Biochemist: The target is FMN-dependent NADH-azoreductase 1 from Clostridia, possibly just one domain: MQSVFGEKTEESKNHPILKYAYQMAEADKIVIAAPMWNLGVPAIVKAYFDYTSVTGITFKYTANGPVGICKATKALIVSGRGGDYTNPVTSQFEMGERYLRTILGFFGVKDIKSVAAENLDVQGMDVEAIVNKAIEEAKEIAKEF

The starting minibinder is: MSEEKKSKYLFIPFKDDVEGKKAEQLKQIRKIALETAKQLKKTNPGMVLNLNVGGGDESDEELEKLQ

Structure prediction before any mutation:
């Protein structure tokens, strides 16, 4: 098999289209941060995943359907939300973190944790304190990575 | 880093729709993610980390919108 077709050569890894899929596939750990806009991920985050979802690099097809082949075993999702989506009523509308968990799981990442900064658009909230608390939570998770 | 190149593809289109509260949210979550990445790199300096902060890449144009 030619190394040019192997997706793991230095030339393939520098390819303008494929390099991001290789970056995703070769990472040991993943941190992804996205606000929840319009209940989902921003369009540019979706585009990133459209570019990194490449058969033979981040996932492959098997007789039982696709399986992820990314190297990473752990990911941290950092979500920012204008309101509070943590109760049983609002959580059903949260499709940002839900999508990210789904696509990372599709890539084969098995241990996915999250930190959320809620209420970023709520009048009267101390946004700086909310963000600092989220930073400390994320750092504690990162120490165990 | 390899991760900064990934961001370039994510930041293809949008100059006019990221203002006000959306721009603030993006700055806030980027701060959380970058502080997390710093912690990971301190404790695992040889580790390959995929860091993606939604809404941009590290090109000059995209960096201005993220920072």
């Amino acid at each position: 098999m030619q190394s040019v077709f192997g997706e793991k050569t230095e030339e393939s890894k520098n390819h303008p289209i494929l390099k991001y899929a290789y970056q995703m596939a070769e990472a040991d750990k993943i941190v992804i941060a996205a606000p929840m806009w319009n209940l989902g991920v921003p369009a540019i985050v979706k585009a990133y995943f459209d570019y990194t979802s490449v058969t033979g690099i981040t996932f492959k097809y098997t007789a039982n359907g696709p399986v992820g082949i990314c190297k990473a075993t752990k990911a941290l999702i950092v979500s920012g939300r204008g309101g509070d989506y943590t109760n049983p009523v609002t959580s059903q509308f949260e499709m940002g973190e839900r999508y990210l968990r789904t696509i990372l799981g599709f890539f084969g990442v098995k241990d996915i944790k999250s930190v959320a900064a809620e209420n970023l658009d709520v009048q009267g909230m101390d946004v700086e304190a909310i963000v600092n608390k989220a930073i400390e939570e994320a750092k504690e998770i990162a120490k165990e990575f | 880093m390899s991760e900064e190149k990934k961001s370039k593809y994510l930041f293809i289109p949008f100059k006019d729709d990221v203002e006000g509260k959306k721009a603030e949210q993006l700055k806030q979550i980027r701060k959380i993610a970058l502080e997390t990445a710093k912690q990971l790199k301190k404790t695992n300096p040889g580790m390959v980390l995929n860091l993606n902060v939604g809404g941009g890449d590290e090109s000059d144009e995209e960096l201005e919108k993220l920072q």

Where does it sit?

Structural biologist: Its first helix lies along a largely hydrophobic target surface, running from loop residues Trp37 and Asp121, past strand residues Ala33 and Val78, to the helix bearing Ile135 and Ala142. All structures and binding outcomes here are computer predictions, not measurements.

Biochemist: What does Lys8Glu + Tyr9His + Leu40Gln + Leu51Phe do to the binder?

Structural biologist: It brings a large predicted loss, with no reliable placement on the target. Only Leu40 has steady contacts beforehand, with target Ala142 and Phe145. Polar glutamine may suit that greasy patch poorly, but the changes cannot be separated.

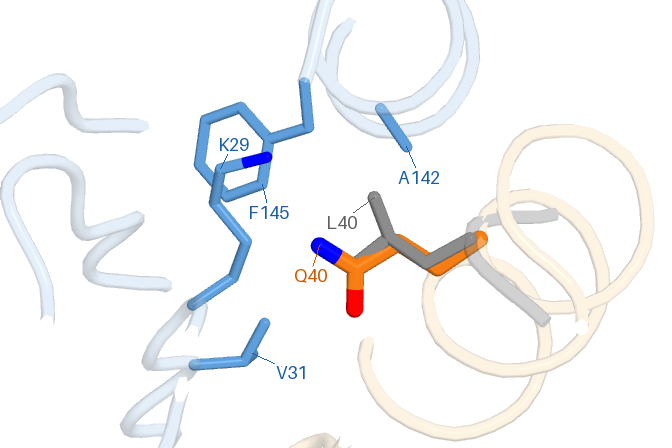
Leu40Gln near target Ala142 and Phe145, with the old side chain gray, the new one orange and target residues blue. Each close-up shows one of several predicted models, with close polar atoms joined by dashes; only those that persist from model to model count as bonds in the text.

Biochemist: And Lys21Glu + Lys22Arg + Met47Asn + Asn52Phe?

Structural biologist: Predicted binding is improved, making this the running best. Asn47, in the binder's second strand, forms backbone hydrogen bonds with target Asp28 and Lys29, where methionine had no steady contact. Position 52 trades target Tyr48 for Ala33. Arg22 keeps target Trp37 and adds a hydrogen bond to Asn38, while Glu21 sits near the like-charged Asp121. The binder also shifts, bringing its Ile12 and Phe14 against target Tyr20 and Tyr48, so no single change earns the credit.

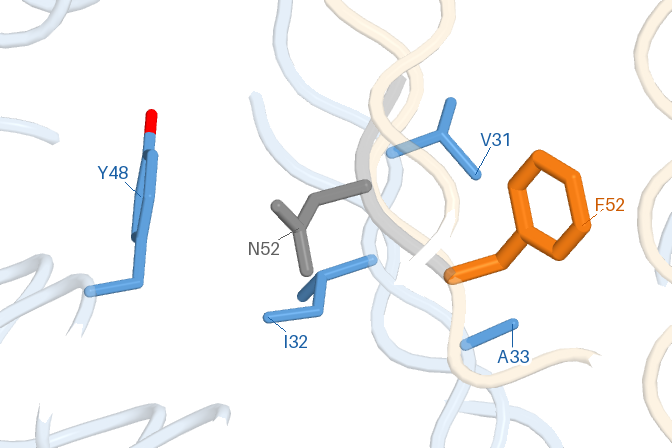
Asn52Phe with target Val31, Ile32, Ala33 and Tyr48.

Biochemist: What about Ala33Phe + Asn50Phe?

Structural biologist: The pair is predicted to boost binding and is carried forward. The old side chains hardly reach the target. Now the helix's Phe33 covers target Val31 and Ala33, and the strand's Phe50 also meets Val31. The rings probably bury this nonpolar strand surface better.

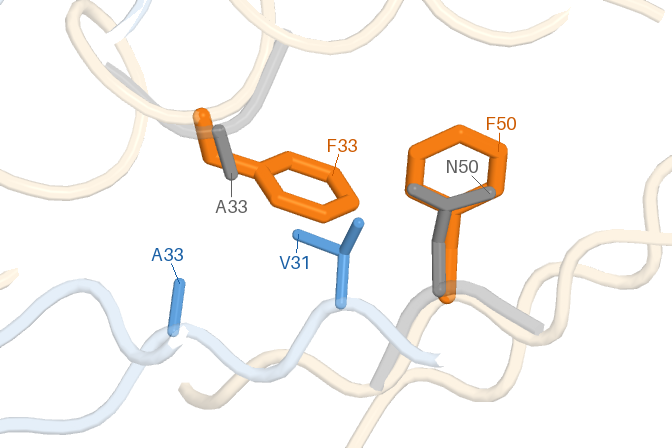
Ala33Phe + Asn50Phe with target Val31 and Ala33.

Biochemist: Next, Leu10Lys + Asp16Leu + Thr36Ile?

Structural biologist: A predicted gain, and all three join the running best. In the helix, Thr36 only grazes the target, whereas Ile36 nestles against its Val31, Leu76 and Ala138. In the first strand, Leu16 keeps target Trp37 and adds Ile44. Both put hydrocarbon against hydrophobic partners, which plausibly helps. Lys10 largely lets go of target Gln23.

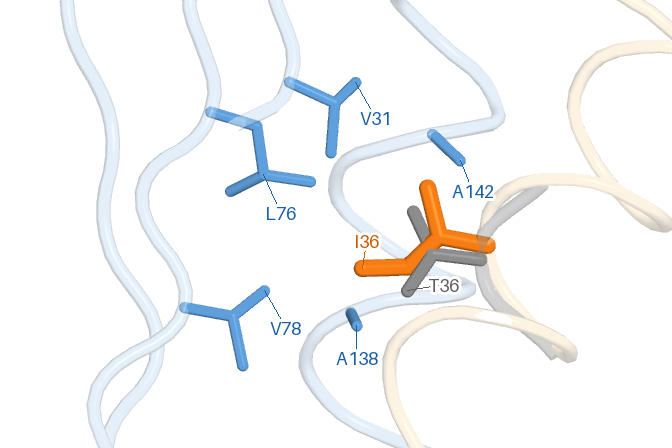
Thr36Ile with target Val31, Leu76 and Ala138.

Biochemist: How does Ile12Val + Gln39Val + Leu51Lys fare?

Structural biologist: Predicted binding is sharply reduced against the running best. The shorter Val12 loses target Tyr20 and Tyr48. Lys51 keeps leucine's backbone bonds to target Val31 and Ala33 but loses Ile32, and Val39 moves from target Ala142 to Lys139. Binder Phe14 also loses contacts, suggesting that the sheet's hydrophobic face loosens.

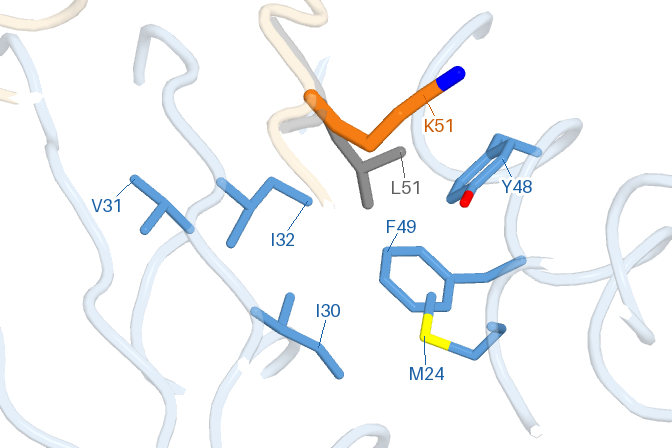
Leu51Lys with target Val31, Ile32 and Tyr48.

Biochemist: And Lys10His + Leu16Phe?

Structural biologist: That is predicted to diminish binding. His10 rests more fully against target Gln23, and Phe16 adds target Pro42 to Trp37 and Ile44. The added contacts don't explain the loss.

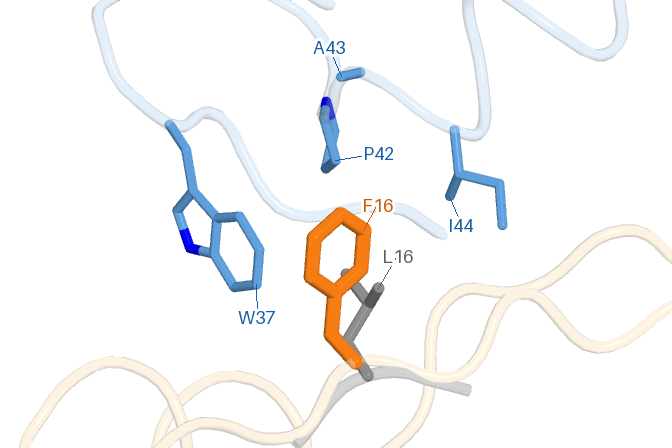
Leu16Phe with target Trp37, Pro42 and Ile44.

Biochemist: What happens with Lys10Leu + Glu21Lys + Arg22Lys?

Structural biologist: Predicted binding is essentially unchanged, so the running best stands. Leu10 regains target Gln23, Lys21 removes the like-charge pairing with target Asp121, and Lys22 touches target Trp37 as arginine does. These positions seem tolerant, unless their effects cancel.

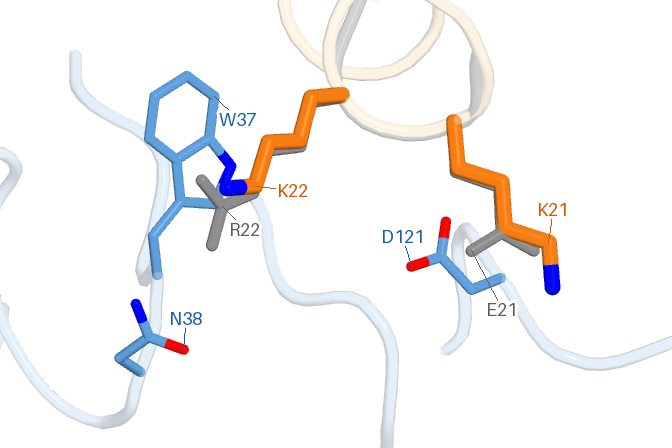
Glu21Lys + Arg22Lys with target Trp37, Asn38 and Asp121.

Biochemist: Then Leu26Phe + Gln39Lys + Phe50Arg?

Structural biologist: The predicted loss is large. Phe26 keeps target Pro35 and Trp37, and Lys39 keeps Ala142, but charged Arg50 makes only glancing contact with target Val31. Binder Ile12 also leaves both target tyrosines. Uncovering Val31 may contribute, as may extra bulk at 26.

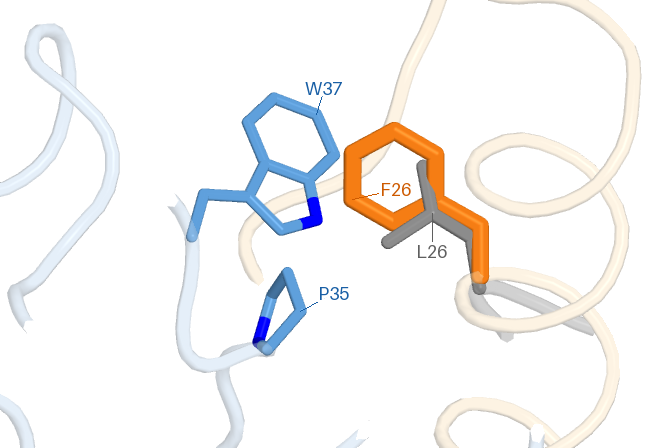
Leu26Phe with target Pro35 and Trp37.

Biochemist: What of Glu21Met + Ile29Arg + Asn47Trp?

Structural biologist: Predicted binding is greatly reduced, and the complex has no dependable arrangement. In the running best, Glu21 borders target Asp121, Ile29 fits against target Ala33, Pro35 and Gly80, and Asn47 bonds to the start of the target's strand. A long, charged arginine in that snug spot is one suspect, and bulky tryptophan another.

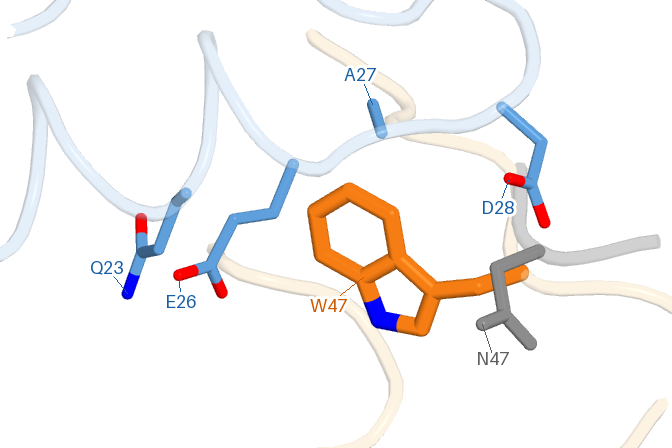
Asn47Trp near target Gln23, Ala27 and Asp28.

Biochemist: And Leu40Ala + Asn44His + Leu51Gln?

Structural biologist: Together they are predicted to diminish binding substantially. Ala40 keeps target Phe145 but loses Ala142. The loop's His44 hydrogen-bonds to target Asp28 instead of Lys29. Gln51 gains a hydrogen bond to target Tyr48 but loses Ile32, while binder Ile12 leaves its tyrosines. The new polar contacts apparently don't repay the lost hydrophobic ones.

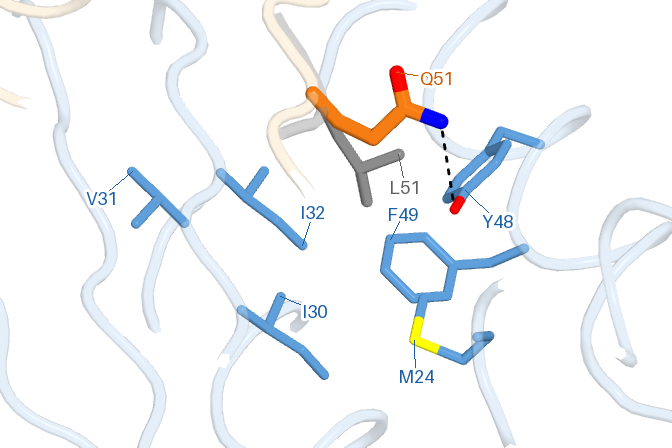
Leu51Gln with target Val31, Ile32 and Tyr48.

Biochemist: How about Leu16Asn + Asn44Phe?

Structural biologist: That gives a predicted loss. Asn16 retains target Trp37 but not Ile44. Phe44 lies against target Asp28 and Lys29, without asparagine's hydrogen bond to the latter. Either could be responsible.

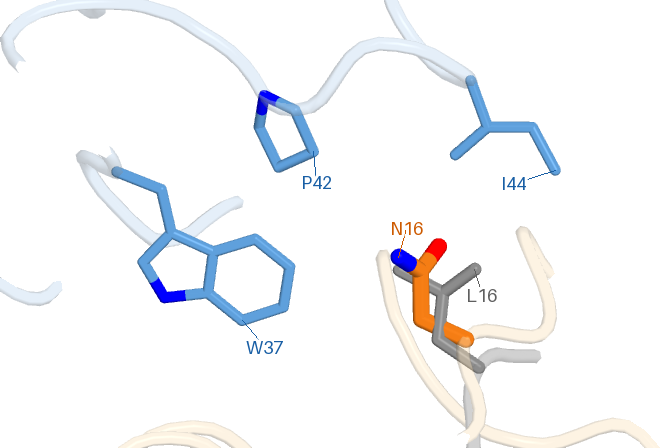
Leu16Asn with target Trp37, Pro42 and Ile44.

Biochemist: What does Glu21Lys + Phe50Asn do?

Structural biologist: Predicted binding is reduced. Lys21 still touches target Asp121, but Asn50 scarcely reaches target Val31, and binder Ile36 loses Val31 too. Since Lys21 also appears in the neutral round, losing the ring is the likelier cause.

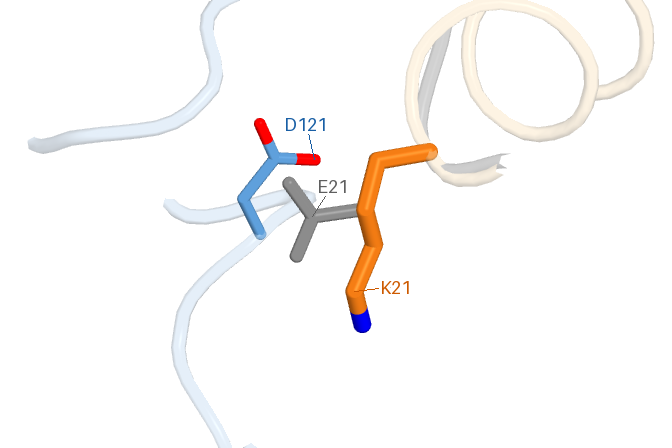
Glu21Lys beside target Asp121.

Biochemist: And Leu26Tyr + Leu49Met?

Structural biologist: They are predicted to diminish binding considerably. Tyr26 keeps target Pro35 and Trp37. Met49 keeps target Met24 and the backbone pairing, and adds Gln23 and Ala27. Elsewhere, binder Ile36 loses target Val31 and binder Val53 loses Pro35. Both rings tried at 26 accompany large losses, hinting at crowding, though neither comes alone.

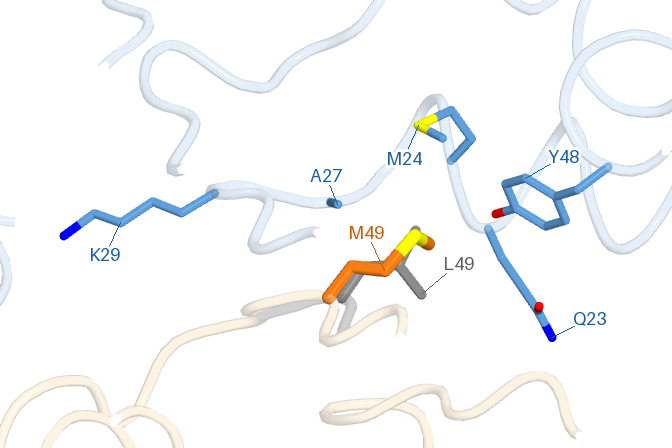
Leu49Met with target Gln23, Met24, Ala27 and Lys29.

Biochemist: Next, Ile32Val + Glu35Val + Leu51Ala?

Structural biologist: The result is a steep predicted loss. Val32 no longer reaches target Val131, and Ala51 keeps its backbone bonds but gives up target Ile32 and Tyr48. Val35 adds target Lys139 to Ile135. Trimming the side chains at 32 and 51 probably leaves gaps.

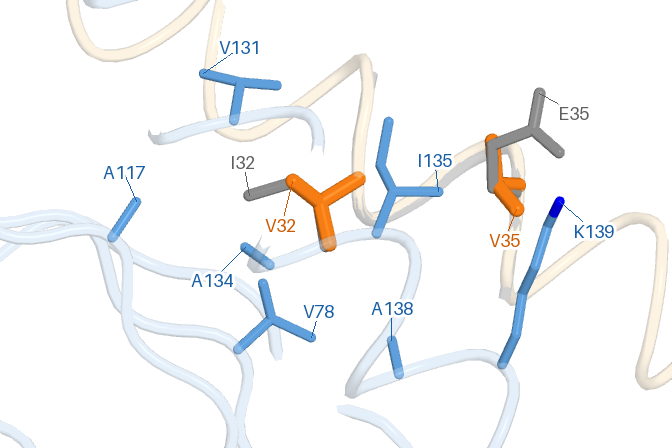
Ile32Val + Glu35Val with target Val78, Val131, Ile135 and Lys139.

Biochemist: What about Leu16Gln + Glu35Asp?

Structural biologist: Predicted binding is reduced. Gln16, like asparagine, holds target Trp37 and loses Ile44, consistent with a preference for leucine. Asp35 still touches target Ile135, but binder Ile36 and Gln39 lose target Val31 and Ala142, respectively, so the helix may share the blame.

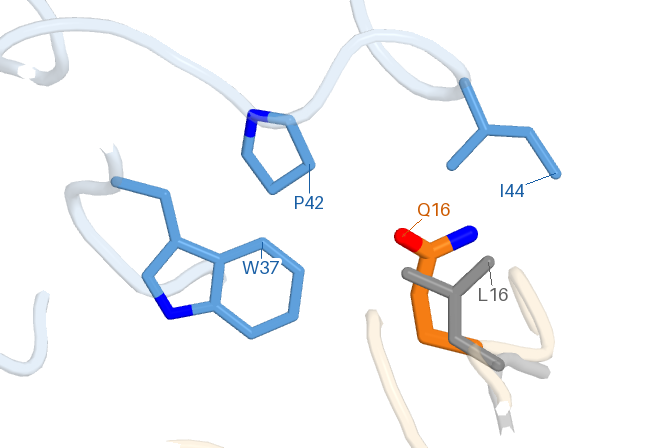
Leu16Gln with target Trp37, Pro42 and Ile44.

Biochemist: And Asn47Ile + Leu49Ile + Phe50Asn?

Structural biologist: That is predicted to diminish binding severely. Positions 47 and 49 both lose their backbone hydrogen bonds to the target, Ile49 leaves target Met24 for Val31, and Asn50 swaps target Val31 for a hydrogen bond to Tyr48. The strand pairing appears to come undone.

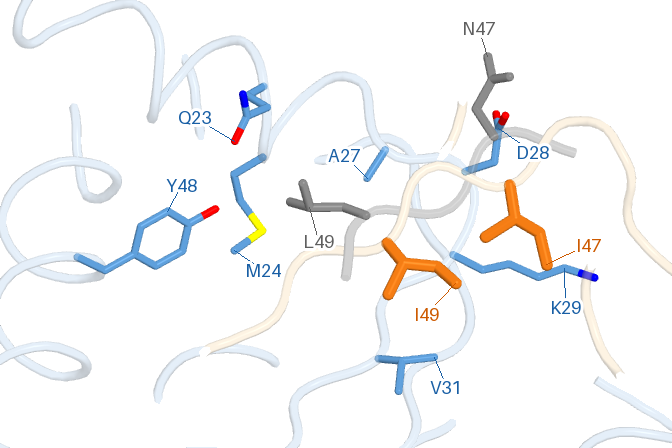
Leu49Ile + Asn47Ile with target Met24, Asp28, Lys29 and Val31.

Biochemist: Which design is best overall?

Structural biologist: The one from round four, carrying the changes of rounds two through four. It has a confidently modelled interface and a large predicted gain over the start: MSEEKKSKYKFIPFKLDVEGERAEQLKQIRKIFLEIAKQLKKTNPGNVLFLFVGGGDESDEELEKLQ

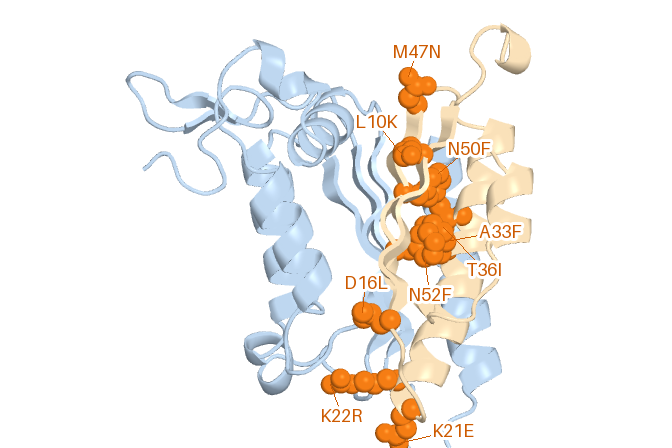
The final complex, with the target pale blue, the binder pale orange and side chains differing from the start as orange spheres.

Biochemist: So what does this target want?

Structural biologist: The predictions favor a binder strand that pairs with the target's backbone from Asp28 to Ala33, through Asn47, Leu49, Leu51 and Val53, beside a helix with a hydrophobic face. On that helix they favor aliphatic side chains: Leu26 against target Pro35 and Trp37, then Ile29, Ile32, Ile36 and Leu40 along the surface toward target Phe145. Binder Phe33 and Phe50 cover target Val31, while binder Ile12, Phe14 and Leu16 cover target Tyr20, Tyr48 and Ile44. Binder positions 10, 21 and 22 look more permissive.

Because the changes come in groups, each warning is an inference. The predictions disfavor polar or charged replacements at binder positions 16, 29, 50 and 51, smaller side chains at 12, 32, 40 and 51, rings at 26, and anything that disturbs the strand pairing.